# Reading a nanobody interface with a phage protein, replacement by replacement

The starting design was a 113-residue nanobody that lay side-on against its target, a phage protein from bacteria, using framework residues as well as CDR2 and CDR3. All structures and outcomes here were computed rather than measured, and real binding may differ from these predictions.

Target sequence: MNLDKAKKRIAKQVKKGFHGYPKITLAYYGVTKDCATQVVVQFTMGEGDSSQEERFSCETEIRENELIQTTLLKIIERADANSVIEIEGVGLL

Starting nanobody: EVQLVESGGGVVQPGGSLRLSCVASRIAVSSSVMAWYRQTPGNQRDWLATILSADIISYADSVKGRFTVSRDNAKNTVYLQMNSLRPEDTALYYCRDVLNFYWGQGTLVTVSS

Here is the predicted structure of the unmutated complex.
């Protein structure tokens, strides 16, 4: 799987919006808003439940990292979540 | 099914070191995403580190510089080297196969004077 395919498939899931739990939330973070160097993946089983969290980092723009983006897609596809939510923008570390 | 067996926990004094091992079966650690977590009583499991590849390893801020993840593909084993241990590192340590959603049973680390 290449980067472009992974990004398109993730975006397709995100475009569906929230439609119930279980839910995956993707949040990108960086030292600046122009470059994300960390992504946090949260899995929430039900409303009000605590989340399980996975984190990935790299030294360059993580949204253009093929291994990380394909890994995110694998998590999304295997988790069998009803919703995938991406927090817009890059949060500051 | 996937099996993950952690070992190497024990009792150490503050400032000490331990190396934890996670031996995997029915998956290859070289082609999986492996992570370490820890848990104290009454709390959720806290993420510590994730290894995606030899070049992509992520650490929680609380352990960065003190803990190191590595793997030995020939032994199908992931390691957590813990240095400069503190009493607050006392916890049950878990190995996780992120892509297959499996947890090991945990290995206990106690740091006390």
């Amino acid at each position: 799987m290449n980067l472009d395919k992974a990004k398109k498939r993730i975006a397709k899931q995100v475009k569906k919006g929230f439609h119930g739990y279980p839910k995956i939330t993707l949040a990108y973070y960086g030292v600046t808003k122009d470059c994300a160097t960390q992504v946090v993946v949260q899995f929430t089983m039900g409303e009000g439940d605590s989340s399980q969290e996975e984190r990935f980092s790299c030294e360059t723009e993580i949204r253009e990292n093929e291994l990380i983006q394909t890994t995110l897609l694998k998590i999304i596809e295997r988790a069998d979540a009803n919703s995938v939510i991406e927090i817009e923008g890059v949060g500051l570390l | 099914e996937v099996q993950l067996v952690e070992s190497g926990g024990g009792v150490v004094q503050p400032g000490g070191s331990l190396r934890l091992s996670c031996v995997a079966s029915r998956i290859a650690v070289s082609s999986s995403v492996m992570a370490w977590y820890r848990q104290t009583p009454g709390n959720q499991r806290d993420w510590l580190a994730t290894i995606l590849s030899a070049d992509i390893i992520s650490y929680a801020d609380s352990v960065k510089g003190r803990f190191t993840v590595s793997r030995d593909n020939a032994k199908n084993t992931v390691y957590l080297q813990m240095n400069s241990l503190r009493p607050e590192d006392t916890a049950l340590y878990y190995c996780r196969d992120v892509l297959n959603f499996y947890w090991g049973q945990g290995t206990l680390v106690t740091v006390s004077s």

Numbering is sequential along each chain and follows no antibody scheme.

The nanobody ran along a target strand spanning Q52 to S57. Its Y37 and S58 hydrogen-bonded to the backbone of target E53 and S57, respectively, while its W103 and W47 rested on target Q52 and R55. Target E54 received a hydrogen bond from binder Y37 and a salt bridge from binder R96. Just before the strand, target S50 hydrogen-bonded to binder Q44.

The other half of the site was helical. In CDR2, binder T50, L52 and I56 together covered a largely hydrophobic patch where the strand's F56 met target L67, I68 and T71. In CDR3, binder V98, L99 and F101 lay farther along, around target K74, I75, R78 and A79. This design was the first template, the running best on which replacements were made.

## T50→I + L99→V

The design with T50→I + L99→V ranked far lower than the template and was dropped. Binder T50 had rested on target F56, while L99 lay against target K74 and hydrogen-bonded through its backbone to R78. Afterwards the nanobody could not be placed reliably. Isoleucine removes a hydroxyl and valine brings branching close to the backbone, but the pair did not reveal which mattered.

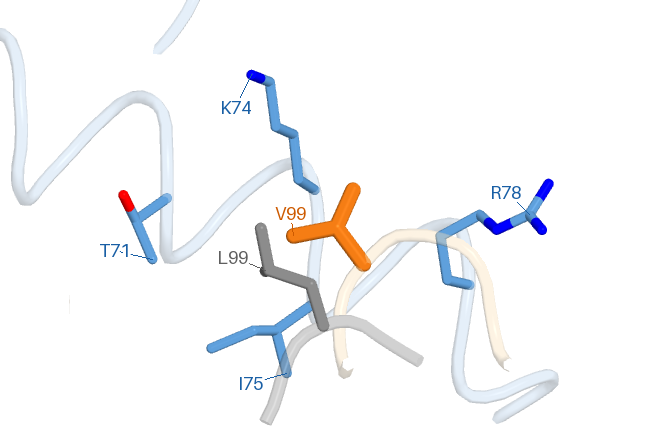
Binder L99→V near target T71, K74, I75 and R78, with the old side chain in gray, the new one in orange and target residues in blue. Here and below, any dashes link polar atoms that lie close in one sampled model; only those that persist from model to model count as bonds in the text.

## I56→F + R96→I + F101→W

Together, I56→F + R96→I + F101→W were predicted to be damaging, and the template stood. The new phenylalanine kept target L67 and I68 and also reached C58 and N65. The tryptophan left target R78 and A79 for V41, F43, Q52, E54 and I75. Isoleucine at 96, however, only grazed target E54. The lost salt bridge may have outweighed the broader aromatic packing, although the three effects could not be separated.

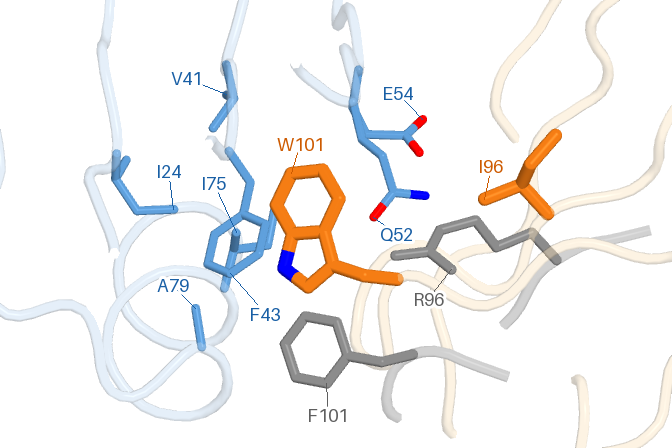
Binder F101→W and R96→I among target V41, F43, Q52, E54 and I75.

## V98→P

V98→P sent the design far down the ranking. The valine had sat between target E54 and I75, and with proline no dependable binding mode emerged. Proline removes a backbone NH and restricts the chain's geometry, so it plausibly distorted this short CDR3.

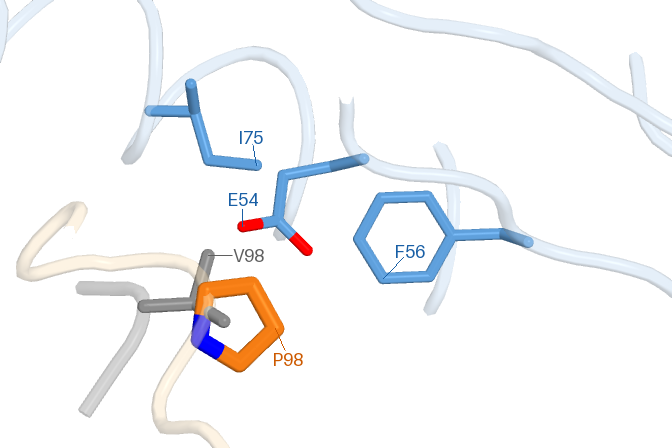
Binder V98→P beside target E54, F56 and I75.

## I56→M + S58→N + R96→N

The combination I56→M + S58→N + R96→N was predicted to be severely damaging. Methionine touched target C58 and I68 but let go of L67, and nearby binder L52 lost target I68 and T71. Asparagine at 58 preserved the hydrogen bond to the backbone of target S57, whereas asparagine at 96, short and neutral, hardly reached target E54. Looser hydrophobic packing and the missing charge pair could both have contributed.

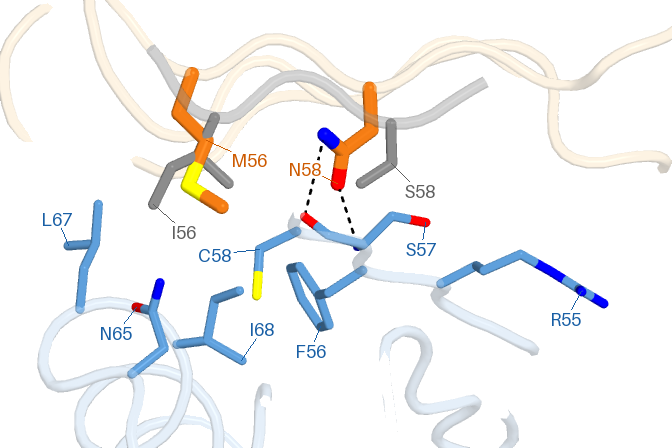
Binder I56→M and S58→N with target S57, C58, L67 and I68.

## S58→D + R96→K

S58→D + R96→K was predicted to be tolerated, ranking about level with the template, and was not carried forward. Lysine maintained the salt bridge to target E54. Aspartate kept the backbone hydrogen bond to target S57, added a bond to its side chain and touched target R55. Binder T50 also gained a hydrogen bond to target E54. In this pairing at least, another positive residue could stand in for arginine, but the added contacts brought no net benefit.

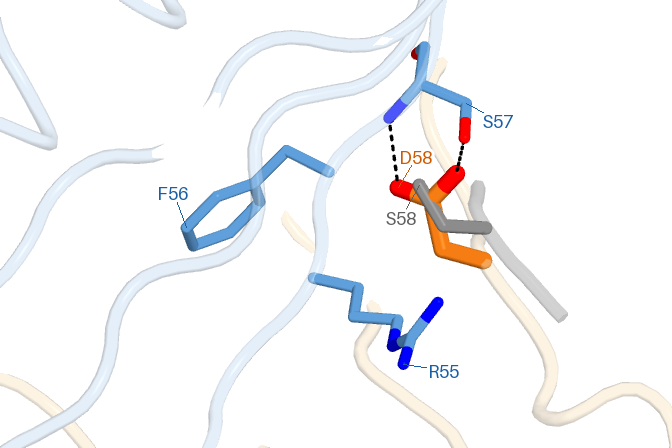
Binder S58→D alongside target R55, F56 and S57.

## V98→F

V98→F was predicted to be strongly damaging. Where valine had nestled against target E54 and I75, phenylalanine left the nanobody without a well-defined position on the target. The aromatic ring was probably too bulky for this space between the target's strand and helix.

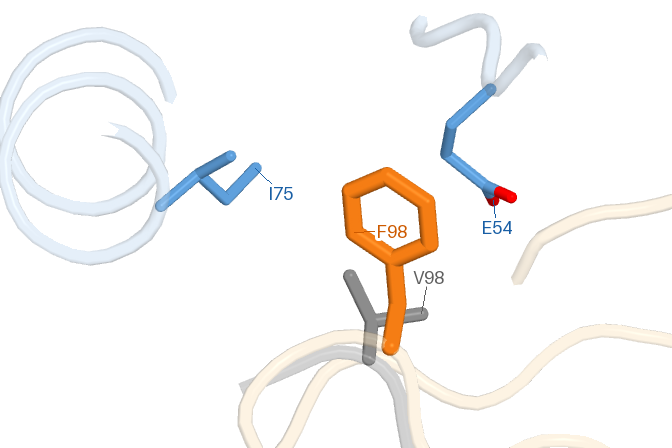
Binder V98→F next to target E54 and I75.

## T50→D + S58→V

The pair T50→D + S58→V ranked much lower than the template. Both original residues had touched target F56, and binder S58 had also hydrogen-bonded to the backbone of target S57. No reliable complex was predicted after the change. Aspartate would bring a negative charge near target F56 and E54, and valine lacks the serine's hydroxyl, so either replacement could have been responsible.

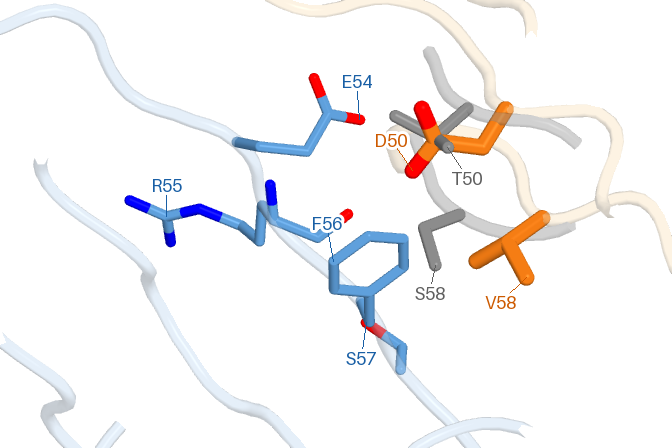
Binder T50→D and S58→V along target E54, R55, F56 and S57.

## V33→A

With V33→A, the design ranked higher and became the template. This CDR1 position made only glancing contact with target F56 and T71, whether valine or alanine, and the one gain was elsewhere, between binder R96 and target Q52. A smaller side chain may have let its neighbours settle more comfortably, but the contacts offered little explanation.

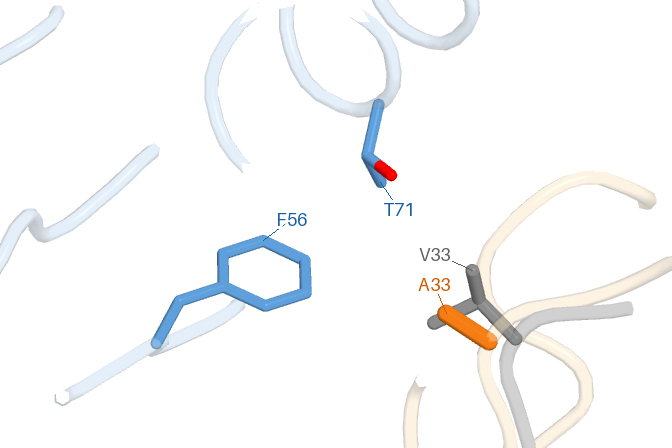
Binder V33→A near target F56 and T71.

## F101→W

On the template carrying A33, F101→W alone ranked far lower. Phenylalanine had lain against target R78 and A79. Tryptophan kept A79 but shifted toward target F43, Q52 and I75. Binder N100 gained a hydrogen bond to target R78, yet across the interface binder T50 lost a bond to the backbone of target R55, and L52 lost target T71. Those distant losses suggest that, in these surroundings, fitting the larger ring disturbed how CDR2 sat.

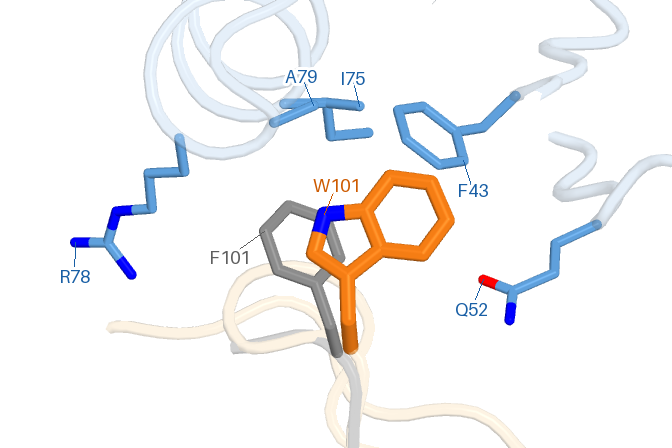
Binder F101→W among target F43, Q52, I75, R78 and A79.

## S53→L

The replacement S53→L was predicted to be highly damaging. The binder's serine had only brushed target L67, yet with leucine the complex had no trustworthy arrangement. Its contacts did not account for so large an effect. One possibility is that CDR2 needed a small or polar residue here to hold its shape.

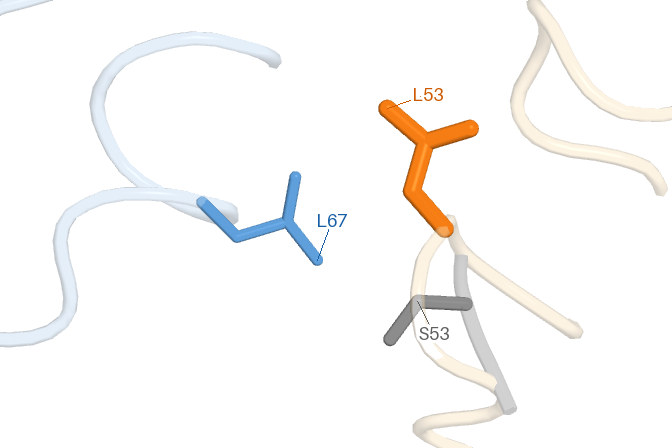
Binder S53→L next to target L67.

## S58→D

Taken alone, S58→D ranked far below the template. Aspartate again hydrogen-bonded to both the backbone and the side chain of target S57, but binder T50 lost its hold on target R55 and F56, and binder R96 lost target Q52. A local gain therefore seems to have come at a wider cost. The earlier, tolerated design with this aspartate had K96 and V33, so either difference could explain the contrast.

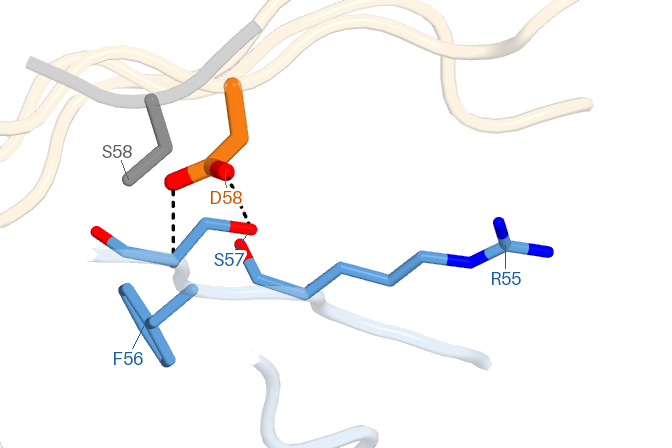
Binder S58→D against target R55, F56 and S57.

## A33→T + T50→Q + S58→N

With A33→T + T50→Q + S58→N, the design fell steeply in rank. In the template, binder T50 and S58 hydrogen-bonded to the backbone of target R55 and S57 and both touched F56, with binder A33 at the margin. The new design's position on the target was uncertain. All three replacements enlarged a side chain near target F56, so crowding is a reasonable guess, with no single one to blame.

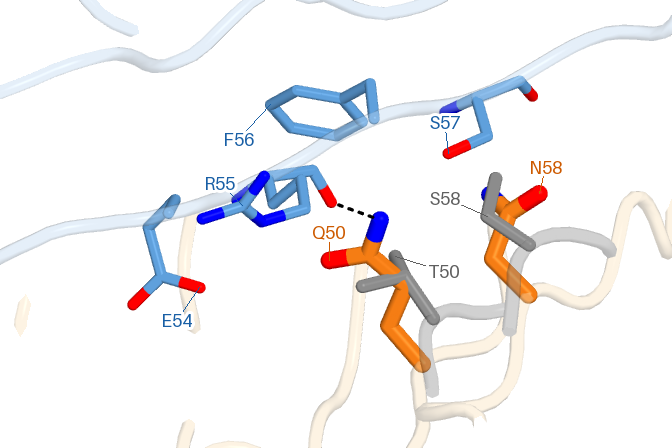
Binder T50→Q and S58→N beside target E54, R55, F56 and S57.

## V98→S + F101→W

V98→S + F101→W was predicted to be advantageous, and both joined A33 in the template. Serine traded the valine's packing against target E54 and I75 for a hydrogen bond to E54. Tryptophan now reached target F43 and I75 while keeping the phenylalanine's partners, R78 and A79. Target E54 also gained a hydrogen bond from binder T50 and lost the one from Y37.

The same tryptophan had been very damaging beside V98, so the serine changed its effect. It may have freed room near target I75 for the ring while giving the E54 carboxylate a polar neighbour. Serine was never tried alone, which left its independent value unknown.

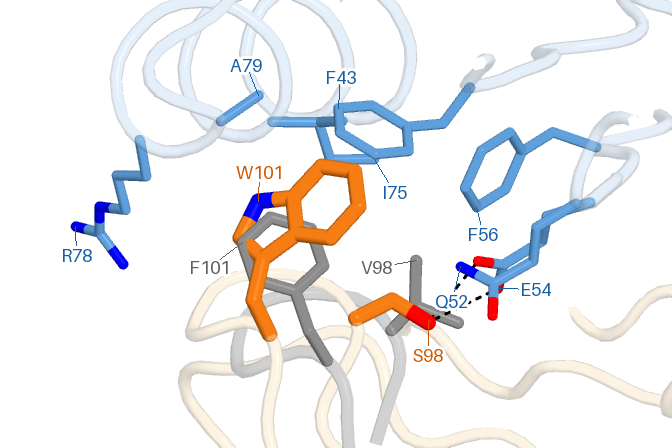
Binder F101→W and V98→S with target F43, E54, I75, R78 and A79.

## A28→S + D55→S + L99→E

The design carrying A28→S + D55→S + L99→E ranked higher, and all three were kept in the new template. Leucine at 99 had lain against target K74 and I75. Glutamate still lay along K74, but also formed a salt bridge with it and hydrogen-bonded to target T71, a good chemical match for this polar part of the helix. Binder positions 28 and 55 had no persistent target contact before or after. The glutamate offers the most visible explanation, though indirect effects of the serines cannot be excluded.

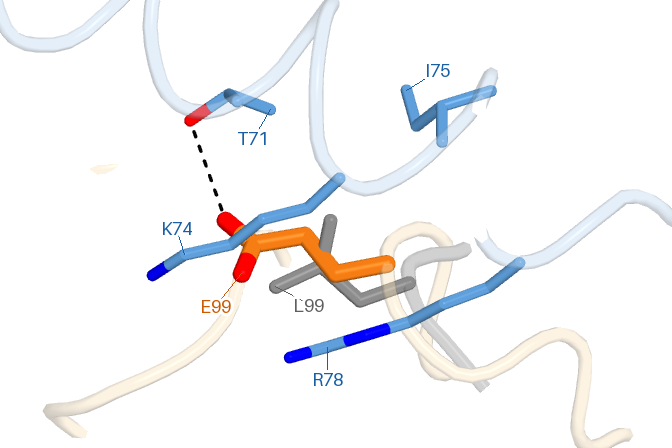
Binder L99→E beside target T71, K74, I75 and R78.

## L52→R + S58→R + W101→I

L52→R + S58→R + W101→I was predicted to be severely damaging. The nanobody moved to a different pose. Binder L52 had spanned target F56, L67, I68 and T71, whereas its arginine replacement merely skimmed target S50. Arginine at 58 left target S57 for E47, G48 and D49, forming a salt bridge with D49, and isoleucine at 101 scarcely met target R78 and A79. The new charge pair apparently could not make up for disrupting both hydrophobic patches.

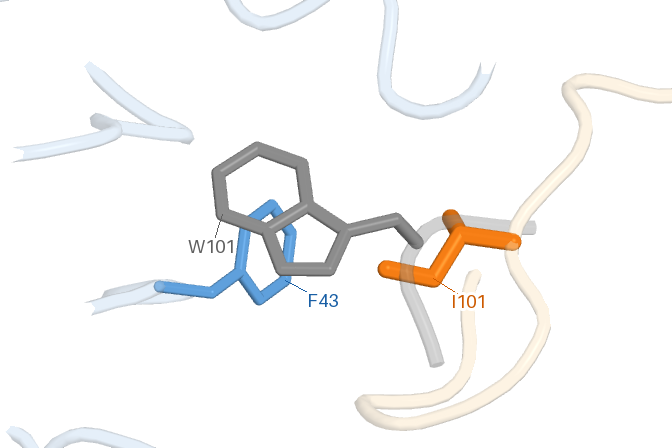
Binder W101→I near target F43, with the template superimposed on this design.

## L52→Y + I56→L

The pair L52→Y + I56→L ranked much lower than the template. Tyrosine retained target F56 and I68 but lost L67 and T71, and leucine at 56 held only target L67. Despite some gains elsewhere, binder Q44 also lost its hydrogen bonds to target S50 and S51. Both new residues can pack against nonpolar surfaces, so this patch probably depended on shape as well as hydrophobicity.

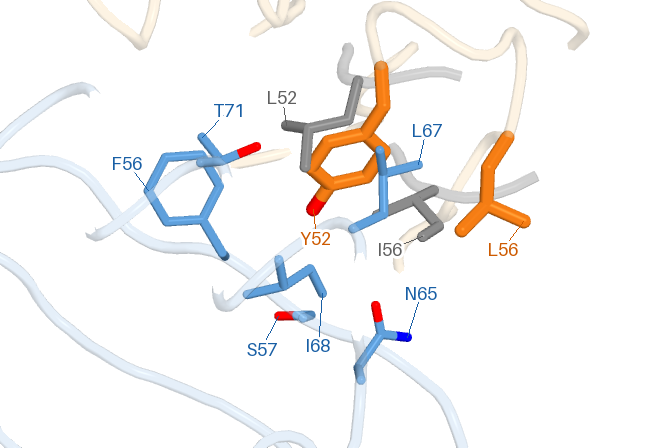
Binder L52→Y and I56→L over target F56, L67, I68 and T71.

## W101→I

By itself, W101→I was predicted to be very damaging. Tryptophan had covered target F43, I75, R78 and A79 and hydrogen-bonded to the backbone of I75, while isoleucine reached only F43. The salt bridge from binder R96 to target E54 also disappeared, and binder E99 lost its bond to target T71 while pairing with R78. The broad indole ring seems to have held the rest of CDR3 in register.

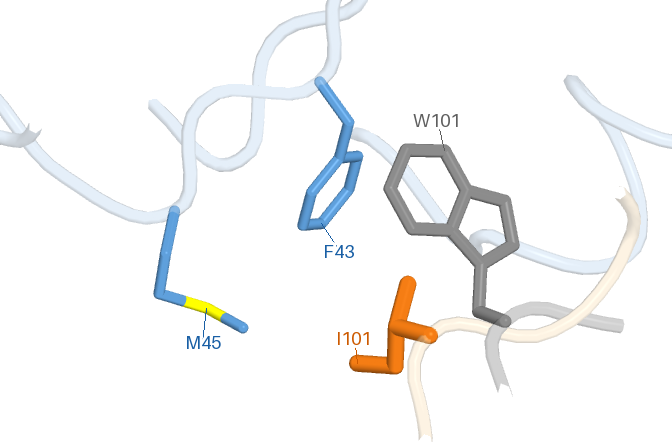
Binder W101→I near target F43 and M45, with the template overlaid on this design.

## I56→K

I56→K left the design far below the template. Isoleucine had covered target L67 and I68, and with lysine no convincing complex was predicted. A flexible, charged side chain was presumably a poor partner for these aliphatic residues.

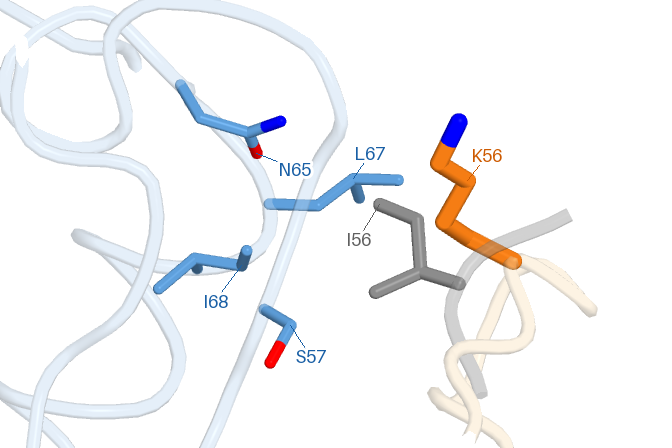
Binder I56→K with target S57, N65, L67 and I68.

## I56→R + S58→E + R96→S

The set I56→R + S58→E + R96→S ranked far lower, leaving the template unchanged. The original residues had supplied packing against target L67 and I68, a hydrogen bond to the backbone of S57 and the salt bridge to E54. The new design could not be docked with any certainty. Charge beside the hydrophobic patch and loss of the partner for target E54 are both plausible causes, and the glutamate may have added to them.

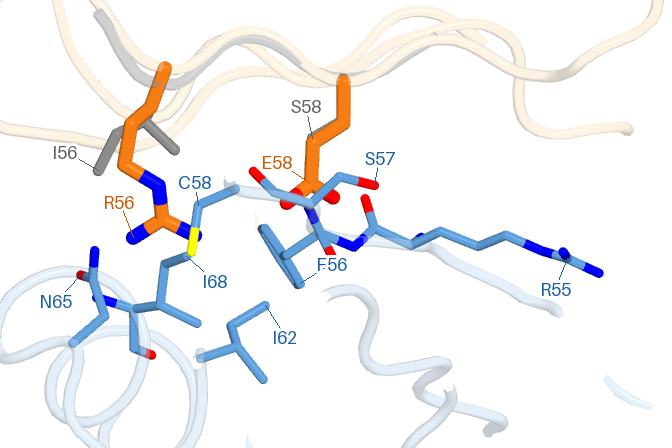
Binder I56→R and S58→E, overlaid on the template's pose, near target R55, F56, S57, N65 and I68.

## The resulting design and what the target favors

The best design overall carried A28→S + V33→A + D55→S + V98→S + L99→E + F101→W. It ranked far above the start, and its interface was predicted with confidence.

Final nanobody: EVQLVESGGGVVQPGGSLRLSCVASRISVSSSAMAWYRQTPGNQRDWLATILSASIISYADSVKGRFTVSRDNAKNTVYLQMNSLRPEDTALYYCRDSENWYWGQGTLVTVSS

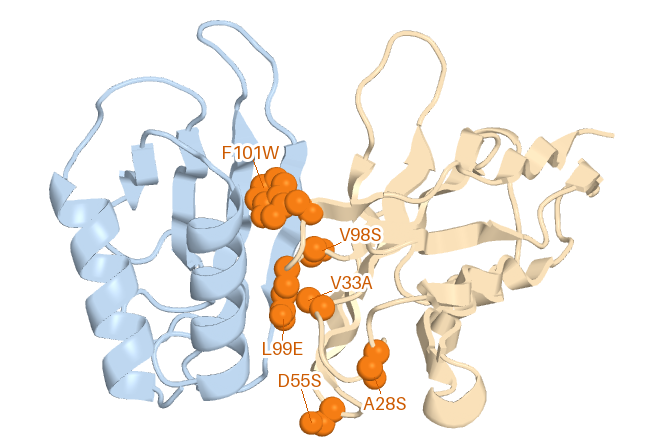
The whole final complex, with the target in pale blue, the binder in pale orange and side chains that differ from the start as orange spheres.

The predictions favor a binder that covers two hydrophobic patches and satisfies the charged residue between them. On one side, aliphatic L52 and I56 fit the surface formed by target F56, L67, I68 and T71. On the other, W101 spans target F43, I75, R78 and A79, a replacement favored only when accompanied by a small, polar S98. In the middle, target E54 takes a positive partner at binder position 96 and hydrogen bonds from binder T50 and S98.

Around this core, the favored design pairs E99 with target K74 and T71, hydrogen-bonds S58 and Y37 to the target strand's backbone, and keeps positions 33 and 53 small. Framework Q44, W47 and W103 complete the contact surface, though they were never varied.

The predictions argue against lysine at binder position 56, proline or phenylalanine at 98, leucine at 53, isoleucine at 101 and aspartate introduced alone at 58. Designs that neutralized position 96 or replaced T50 or L52 also ranked lower, although always with other replacements present. Above all, the predictions favor side chains that fit while leaving both hydrophobic patches and the charge pair with target E54 in place.